The target is the Link domain of bovine aggrecan core protein.

Target sequence: EVFYATSPEKFTFQEAANECRRLGARLATTGQLYLAWQGGMDMCSAGWLADRSVRYPISKARPNCGGNLLGVRTVYLHANQTGYPDPSSRYDAICYT

Starting nanobody, numbered sequentially along the chain: EVQLVESGGGLVQPGGSLTLSCAASGFTLSDYAMAWYRQAPGKKRELVAYIFPNGKTIYMKSVKGRFTISRDNAKNSVYLQMNSLRAEDTAVYYCAAYDYSDNRFYWGQGTLVTVSS

Predicted structure:
Amino acid sequence: EVFYATSPEKFTFQEAANECRRLGARLATTGQLYLAWQGGMDMCSAGWLADRSVRYPISKARPNCGGNLLGVRTVYLHANQTGYPDPSSRYDAICYT
Amino acid sequence: EVQLVESGGGLVQPGGSLTLSCAASGFTLSDYAMAWYRQAPGKKRELVAYIFPNGKTIYMKSVKGRFTISRDNAKNSVYLQMNSLRAEDTAVYYCAAYDYSDNRFYWGQGTLVTVSS
């Protein structure tokens, strides 16, 4: 079961991992998020995954989420084309239980 | 325009029970993930439980099995049933609504729960 954990400040990578564990879960893998997306998950908020990537699942196309494209999308940063931002950056946590 | 109003806090003995309520106005509750957070004196605000629009629930480990979050969309309200209360559960409890489409939090004013013998 894949779910988002969030806070007003969001989380660094380590904080996201800790938050998932505090909730009885662990950071989701990219494969687990992909399966959740296939099952209809649609979240316009980027979150940390276990491989230190940041992604979000888009099942309903809209311009401000994934550039009007469907799929498991990555965060587009000026200097980062891989979706692996600095671990001190702050995003939601994508947890698996 | 968006308002969350908590109620039901109070003083209770260890092992006791309380039901917290959160009445929402200015938005349709069923479109949001709803949560209870708590803040004990001298500590940071922490997530206690979530209920997602699809009805799934998540709890912090120390309350799982003792607390139950629920929603009543017809009354535009969220509840936290707290059983087997412990001194460590003493905190101000906040209802929160999270809008994933806009990445925004809305907060209530808080309701105090004190667990003391």

Every structure and binding outcome described here was predicted by computation, not measured.

## Trial 1: N103->D

For the N103->D variant, predicted binding deteriorated. In the binder's CDR3, N103 had hydrogen-bonded to target K10. Aspartate might have paired with that lysine, but the variant could not be placed reliably, leaving the loss unexplained. The starting design remained the template, the best design so far.

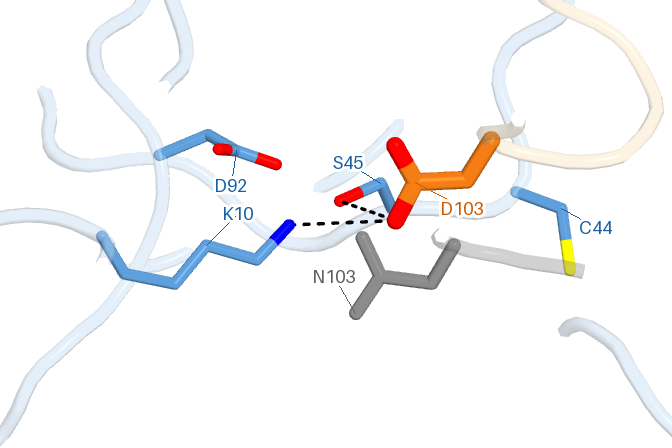
N103->D, with the old side chain in gray, the new one in orange, and target K10, C44, S45 and D92 in blue. Throughout, dashed lines are the polar contacts of just the one model drawn; the text goes by what most predictions agree on, which may be fewer bonds.

## Trial 2: A33->I/F52->Y

The A33->I/F52->Y form probably gripped the target less tightly, as modelled. A33 in CDR1 had made no steady contact, while F52 in CDR2 had rested against target F3. The new pose was uncertain, and neither replacement could be blamed alone. Both were dropped.

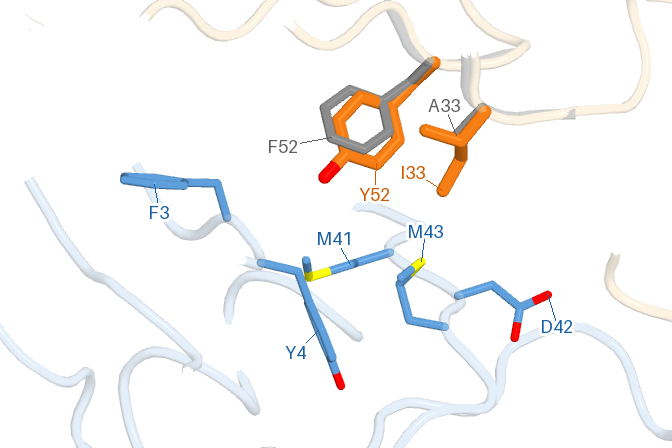
A33->I/F52->Y with target F3, Y4, M41, D42 and M43.

## Trial 3: S101->D

After S101->D, the binder was predicted to hold on more loosely than the template, which was retained. S101 in CDR3 had only grazed target C44. No dependable pose emerged to show how the added charge was accommodated.

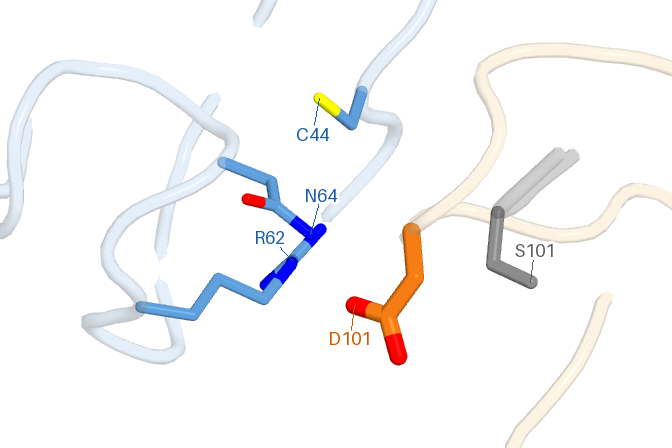
S101->D with target C44, R62 and N64.

## Trial 4: Y100->I

Y100->I gave a worse predicted binder and was discarded. The CDR3 tyrosine had lain against target Y4 and M43. A branched isoleucine may have fitted that surface poorly, although its contacts could not be established.

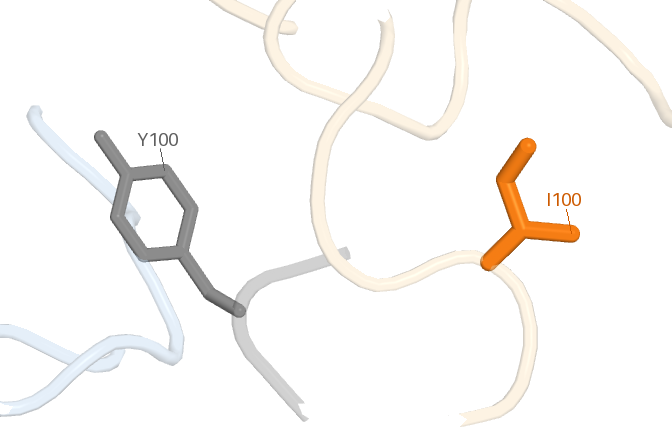
Y100->I, with the old binder laid onto the new pose.

## Trial 5: K56->F/Y100->S

The computed interaction of the K56->F/Y100->S variant gained strength over the template. In CDR2, F56 gave up the lysine's salt bridge to target E1, but still leaned on that residue and also reached target T97. In CDR3, S100 lost target Y4, kept M43, and hydrogen-bonded to the target backbone at D42 and C44.

The ring may have offered broader packing, and the small serine may have let the two backbones meet, but their contributions were not separated. This variant became the template.

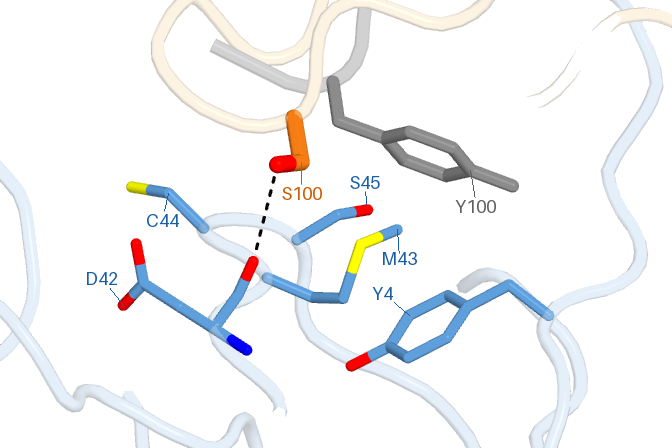
Y100->S with target Y4, D42, M43, C44 and S45.

## Trial 6: F52->Y/S101->D

With F52->Y/S101->D, the binder was expected to bind much like the template. Y52 preserved the contact with target F3. D101 formed a salt bridge to target R62, which serine had only brushed, but also sat near the like charge of target D42. Gains and costs may have cancelled, and the template stayed.

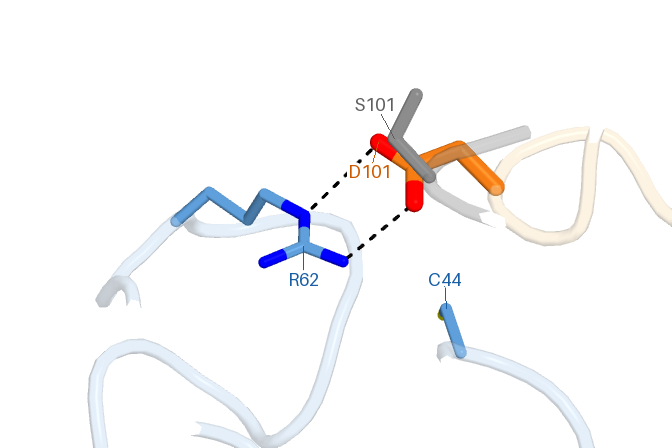
S101->D with target C44 and R62.

## Trial 7: F56->H

For the F56->H variant, predicted binding deteriorated sharply. The binder's F56 had pressed against target E1 and T97, and the smaller, more polar histidine yielded no trustworthy pose. This suggested that a ring alone was insufficient and that its size or hydrophobicity mattered. F56 was kept.

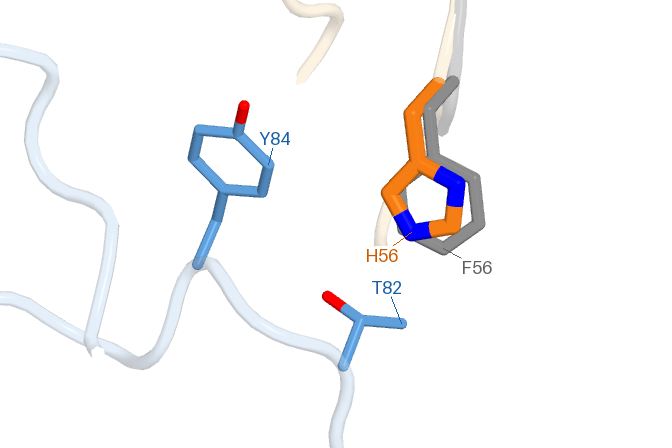
F56->H with target T82 and Y84, the old binder laid onto the new pose.

## Trial 8: F52->V

The F52->V form was modelled as gripping far less tightly and was set aside. Valine was plausibly too short to reproduce the aromatic contact between binder F52 and target F3, though the pose was too uncertain to confirm this.

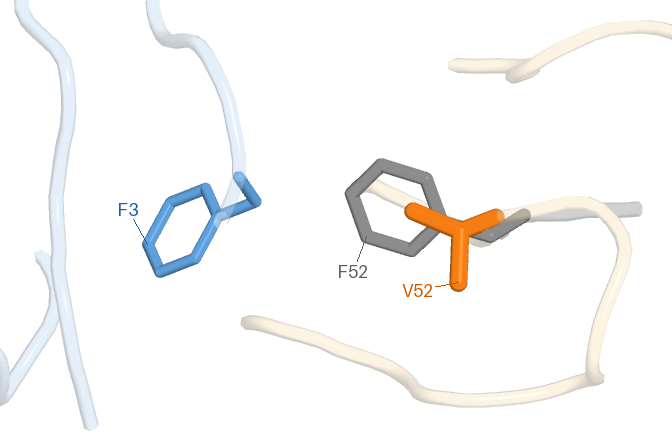
F52->V with target F3.

## Trial 9: F52->Y/I58->V

After F52->Y/I58->V, the predicted hold was looser than the template's. Both CDR2 residues had touched target F3, and I58 had also met target L23. Adding a hydroxyl while removing a methyl group may have spoiled this hydrophobic cluster, but no reliable structure showed how. Neither replacement was kept.

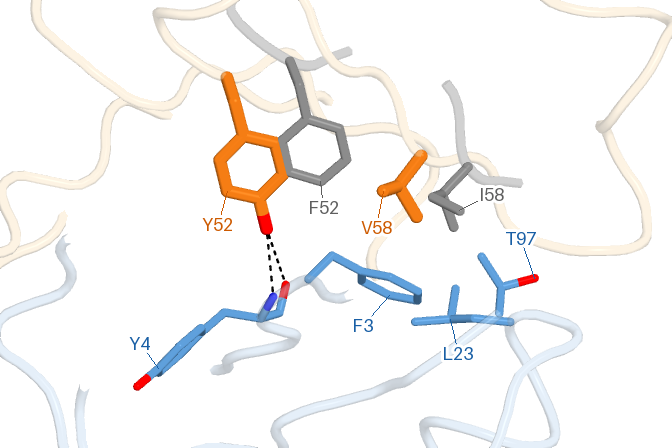
F52->Y/I58->V with target F3, Y4, L23 and T97.

## Trial 10: S101->D

S101->D, now on the K56->F/Y100->S template, gave a better predicted binder and was carried forward. Glancing contacts with target C44 and R62 gave way to a salt bridge with R62, and binder Y98 gained contacts with target T6 and K10.

The same replacement had lost in trial 3, so context mattered: perhaps the neighbouring S100 let the loop present aspartate to the arginine. Comparison with trial 6 also suggested that F52->Y had offset the benefit there.

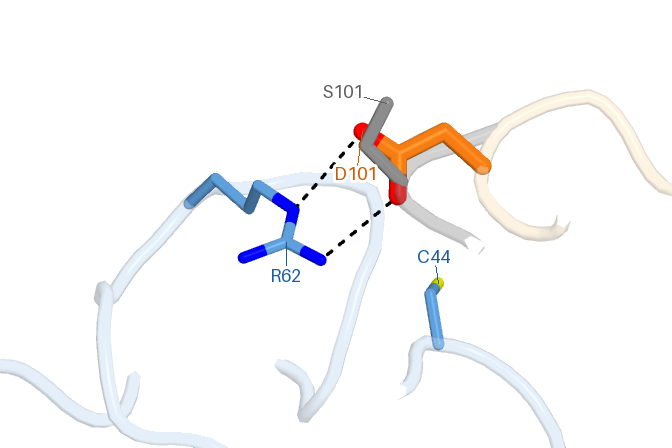
S101->D beside target C44 and R62.

## Trial 11: F56->Q/Y59->I

The computed interaction of the F56->Q/Y59->I variant lost a great deal of strength, and the template stood. In CDR2, F56 had covered target E1 and T97, whereas Y59 had only skimmed target R22 and L23. Losing F56 would be a cause consistent with trial 7, but the paired replacements and unsettled pose left that open.

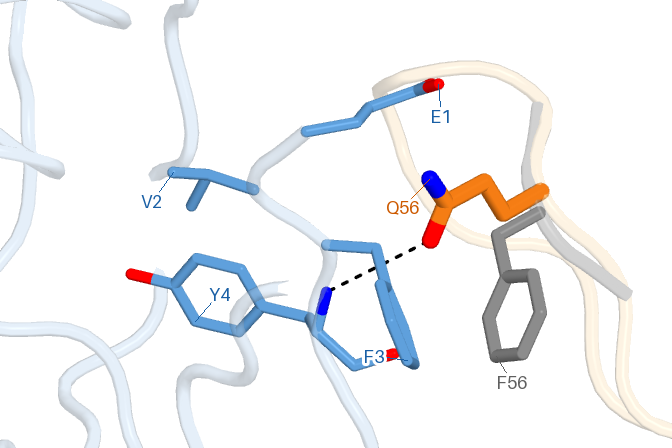
F56->Q with target E1, V2, F3 and Y4.

## Trial 12: S100->W

With S100->W, the binder was expected to bind more loosely. Tryptophan reached target Y4 and kept M43, but surrendered serine's packing and backbone hydrogen bond at target C44. Binder Y98 also lost its bond to target K10. Extra bulk apparently could not repay the loss of a close polar fit, so S100 stayed.

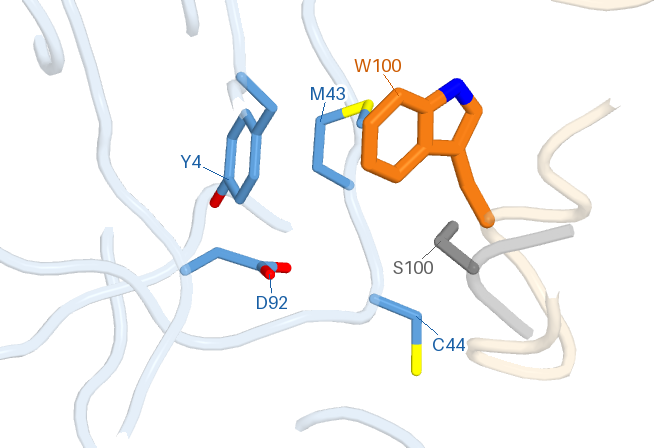
S100->W with target Y4, M43, C44 and D92.

## Trial 13: I58->V/F105->Y

For the I58->V/F105->Y variant, predicted binding persisted about unchanged. V58 kept target F3 but lost L23, and Y105 in CDR3 kept target T6 but lost S7 and P8. The pose shifted, and binder framework residue K44 gained a salt bridge to target E15, possibly compensating. The template was retained.

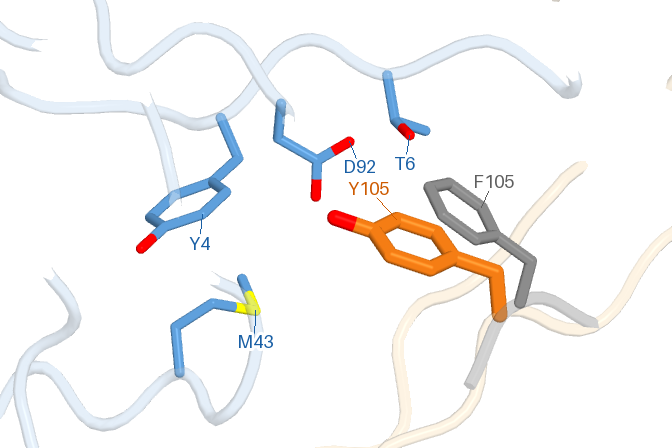
F105->Y with target Y4, T6, M43 and D92, the old binder laid onto the new pose.

## Trial 14: I58->W

The I58->W form had a far weaker modelled grip and was rejected. Binder I58 had nestled against target F3 and L23. Tryptophan was probably too large for that space, although no credible pose was available to show a clash.

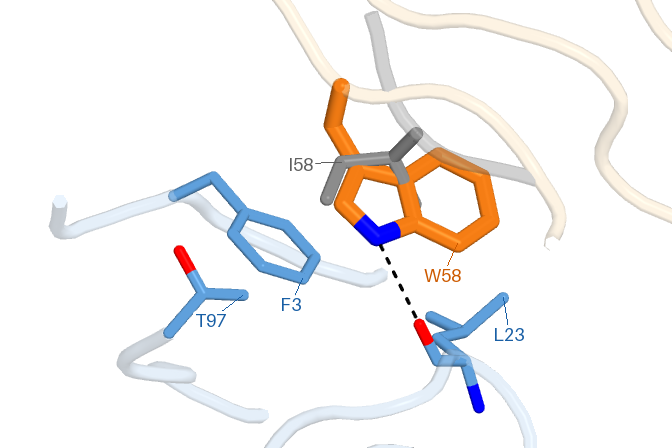
I58->W with target F3, L23 and T97.

## Trial 15: Y59->F

After Y59->F, the binder was predicted to hold on about as tightly as the template. Tyrosine had lightly touched target R22 and L23, and phenylalanine still grazed L23. The hydroxyl seemed to contribute little at this peripheral position, and the template did not change.

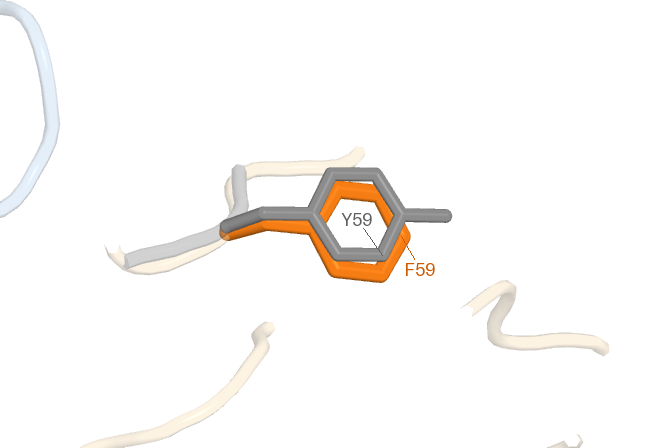
Y59->F in the binder's CDR2.

## Trial 16: A33->I

A33->I gave a better predicted binder and entered the template. Alanine had lacked a steady partner, whereas isoleucine reached target M43, plausibly filling a gap beside that hydrophobic side chain. Binder F56 also gained contact with target F3, and binder K61 moved its hydrogen bond from the backbone of target R22 to that of R21. In trial 2, F52->Y or the earlier template may have masked this benefit.

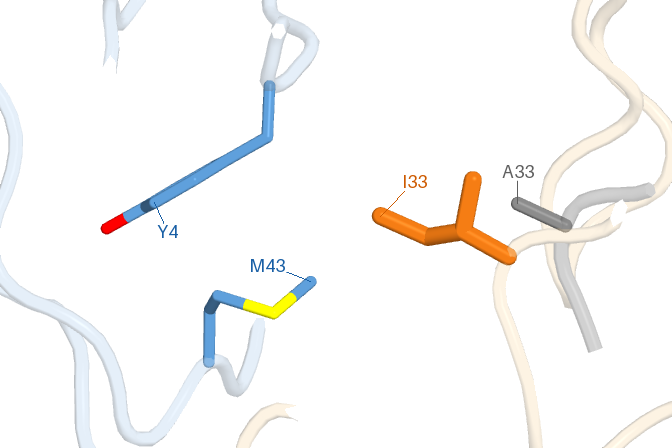
A33->I with target Y4 and M43.

## Trial 17: S100->D

The computed interaction of the S100->D variant lost much strength against the template. Aspartate kept serine's contacts with target M43 and C44 and added a salt bridge to target R62, while binder N103 traded its hydrogen bond to target K10 for one to S45. These contacts did not explain so large a loss. Repulsion from binder D101 or the cost of burying a charge may have contributed, and S100 was retained.

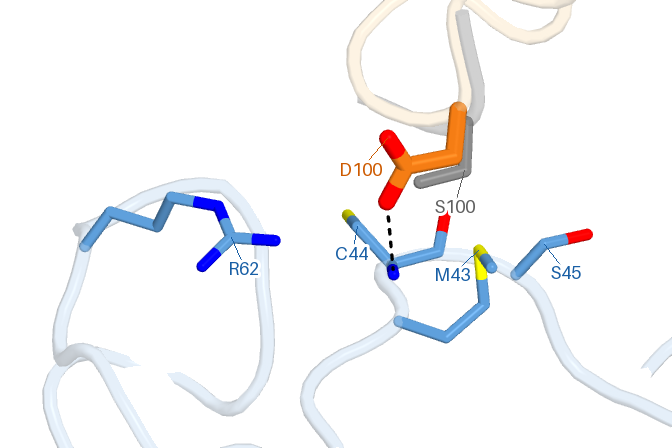
S100->D with target M43, C44, S45 and R62.

## What the predictions favored

The best design carried A33->I/K56->F/Y100->S/S101->D. It was predicted to bind far better than the start, with moderate confidence in its modelled interface.

Final sequence: EVQLVESGGGLVQPGGSLTLSCAASGFTLSDYIMAWYRQAPGKKRELVAYIFPNGFTIYMKSVKGRFTISRDNAKNSVYLQMNSLRAEDTAVYYCAAYDSDDNRFYWGQGTLVTVSS

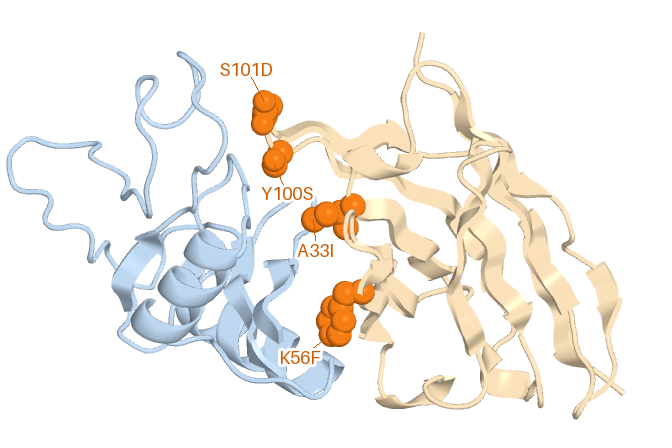
The whole final complex, with the target pale blue, the binder pale orange, and side chains that differ from the start as orange spheres.

The predictions favored a hydrophobic CDR2 face around target F3, L23 and T97, with phenylalanines at binder positions 52 and 56 and a medium aliphatic side chain at 58. They also favored isoleucine at 33 against target M43, a small, neutral hydrogen-bonding residue at 100 beside target C44 and, in that setting, aspartate at 101 opposite target R62.

Binder Y98 and N103 supplied hydrogen bonds to target K10, and the rings of F105 and W107 covered the target's T6 to P8 loop. Binder Y37, L47, Y50, N54 and K61 added further hydrogen bonds, though these positions, like 98 and 107, were never varied.

The predictions argued against valine and probably tyrosine at binder position 52, polar side chains at 56, tryptophan at 58, bulk or negative charge at 100, and aspartate at 103.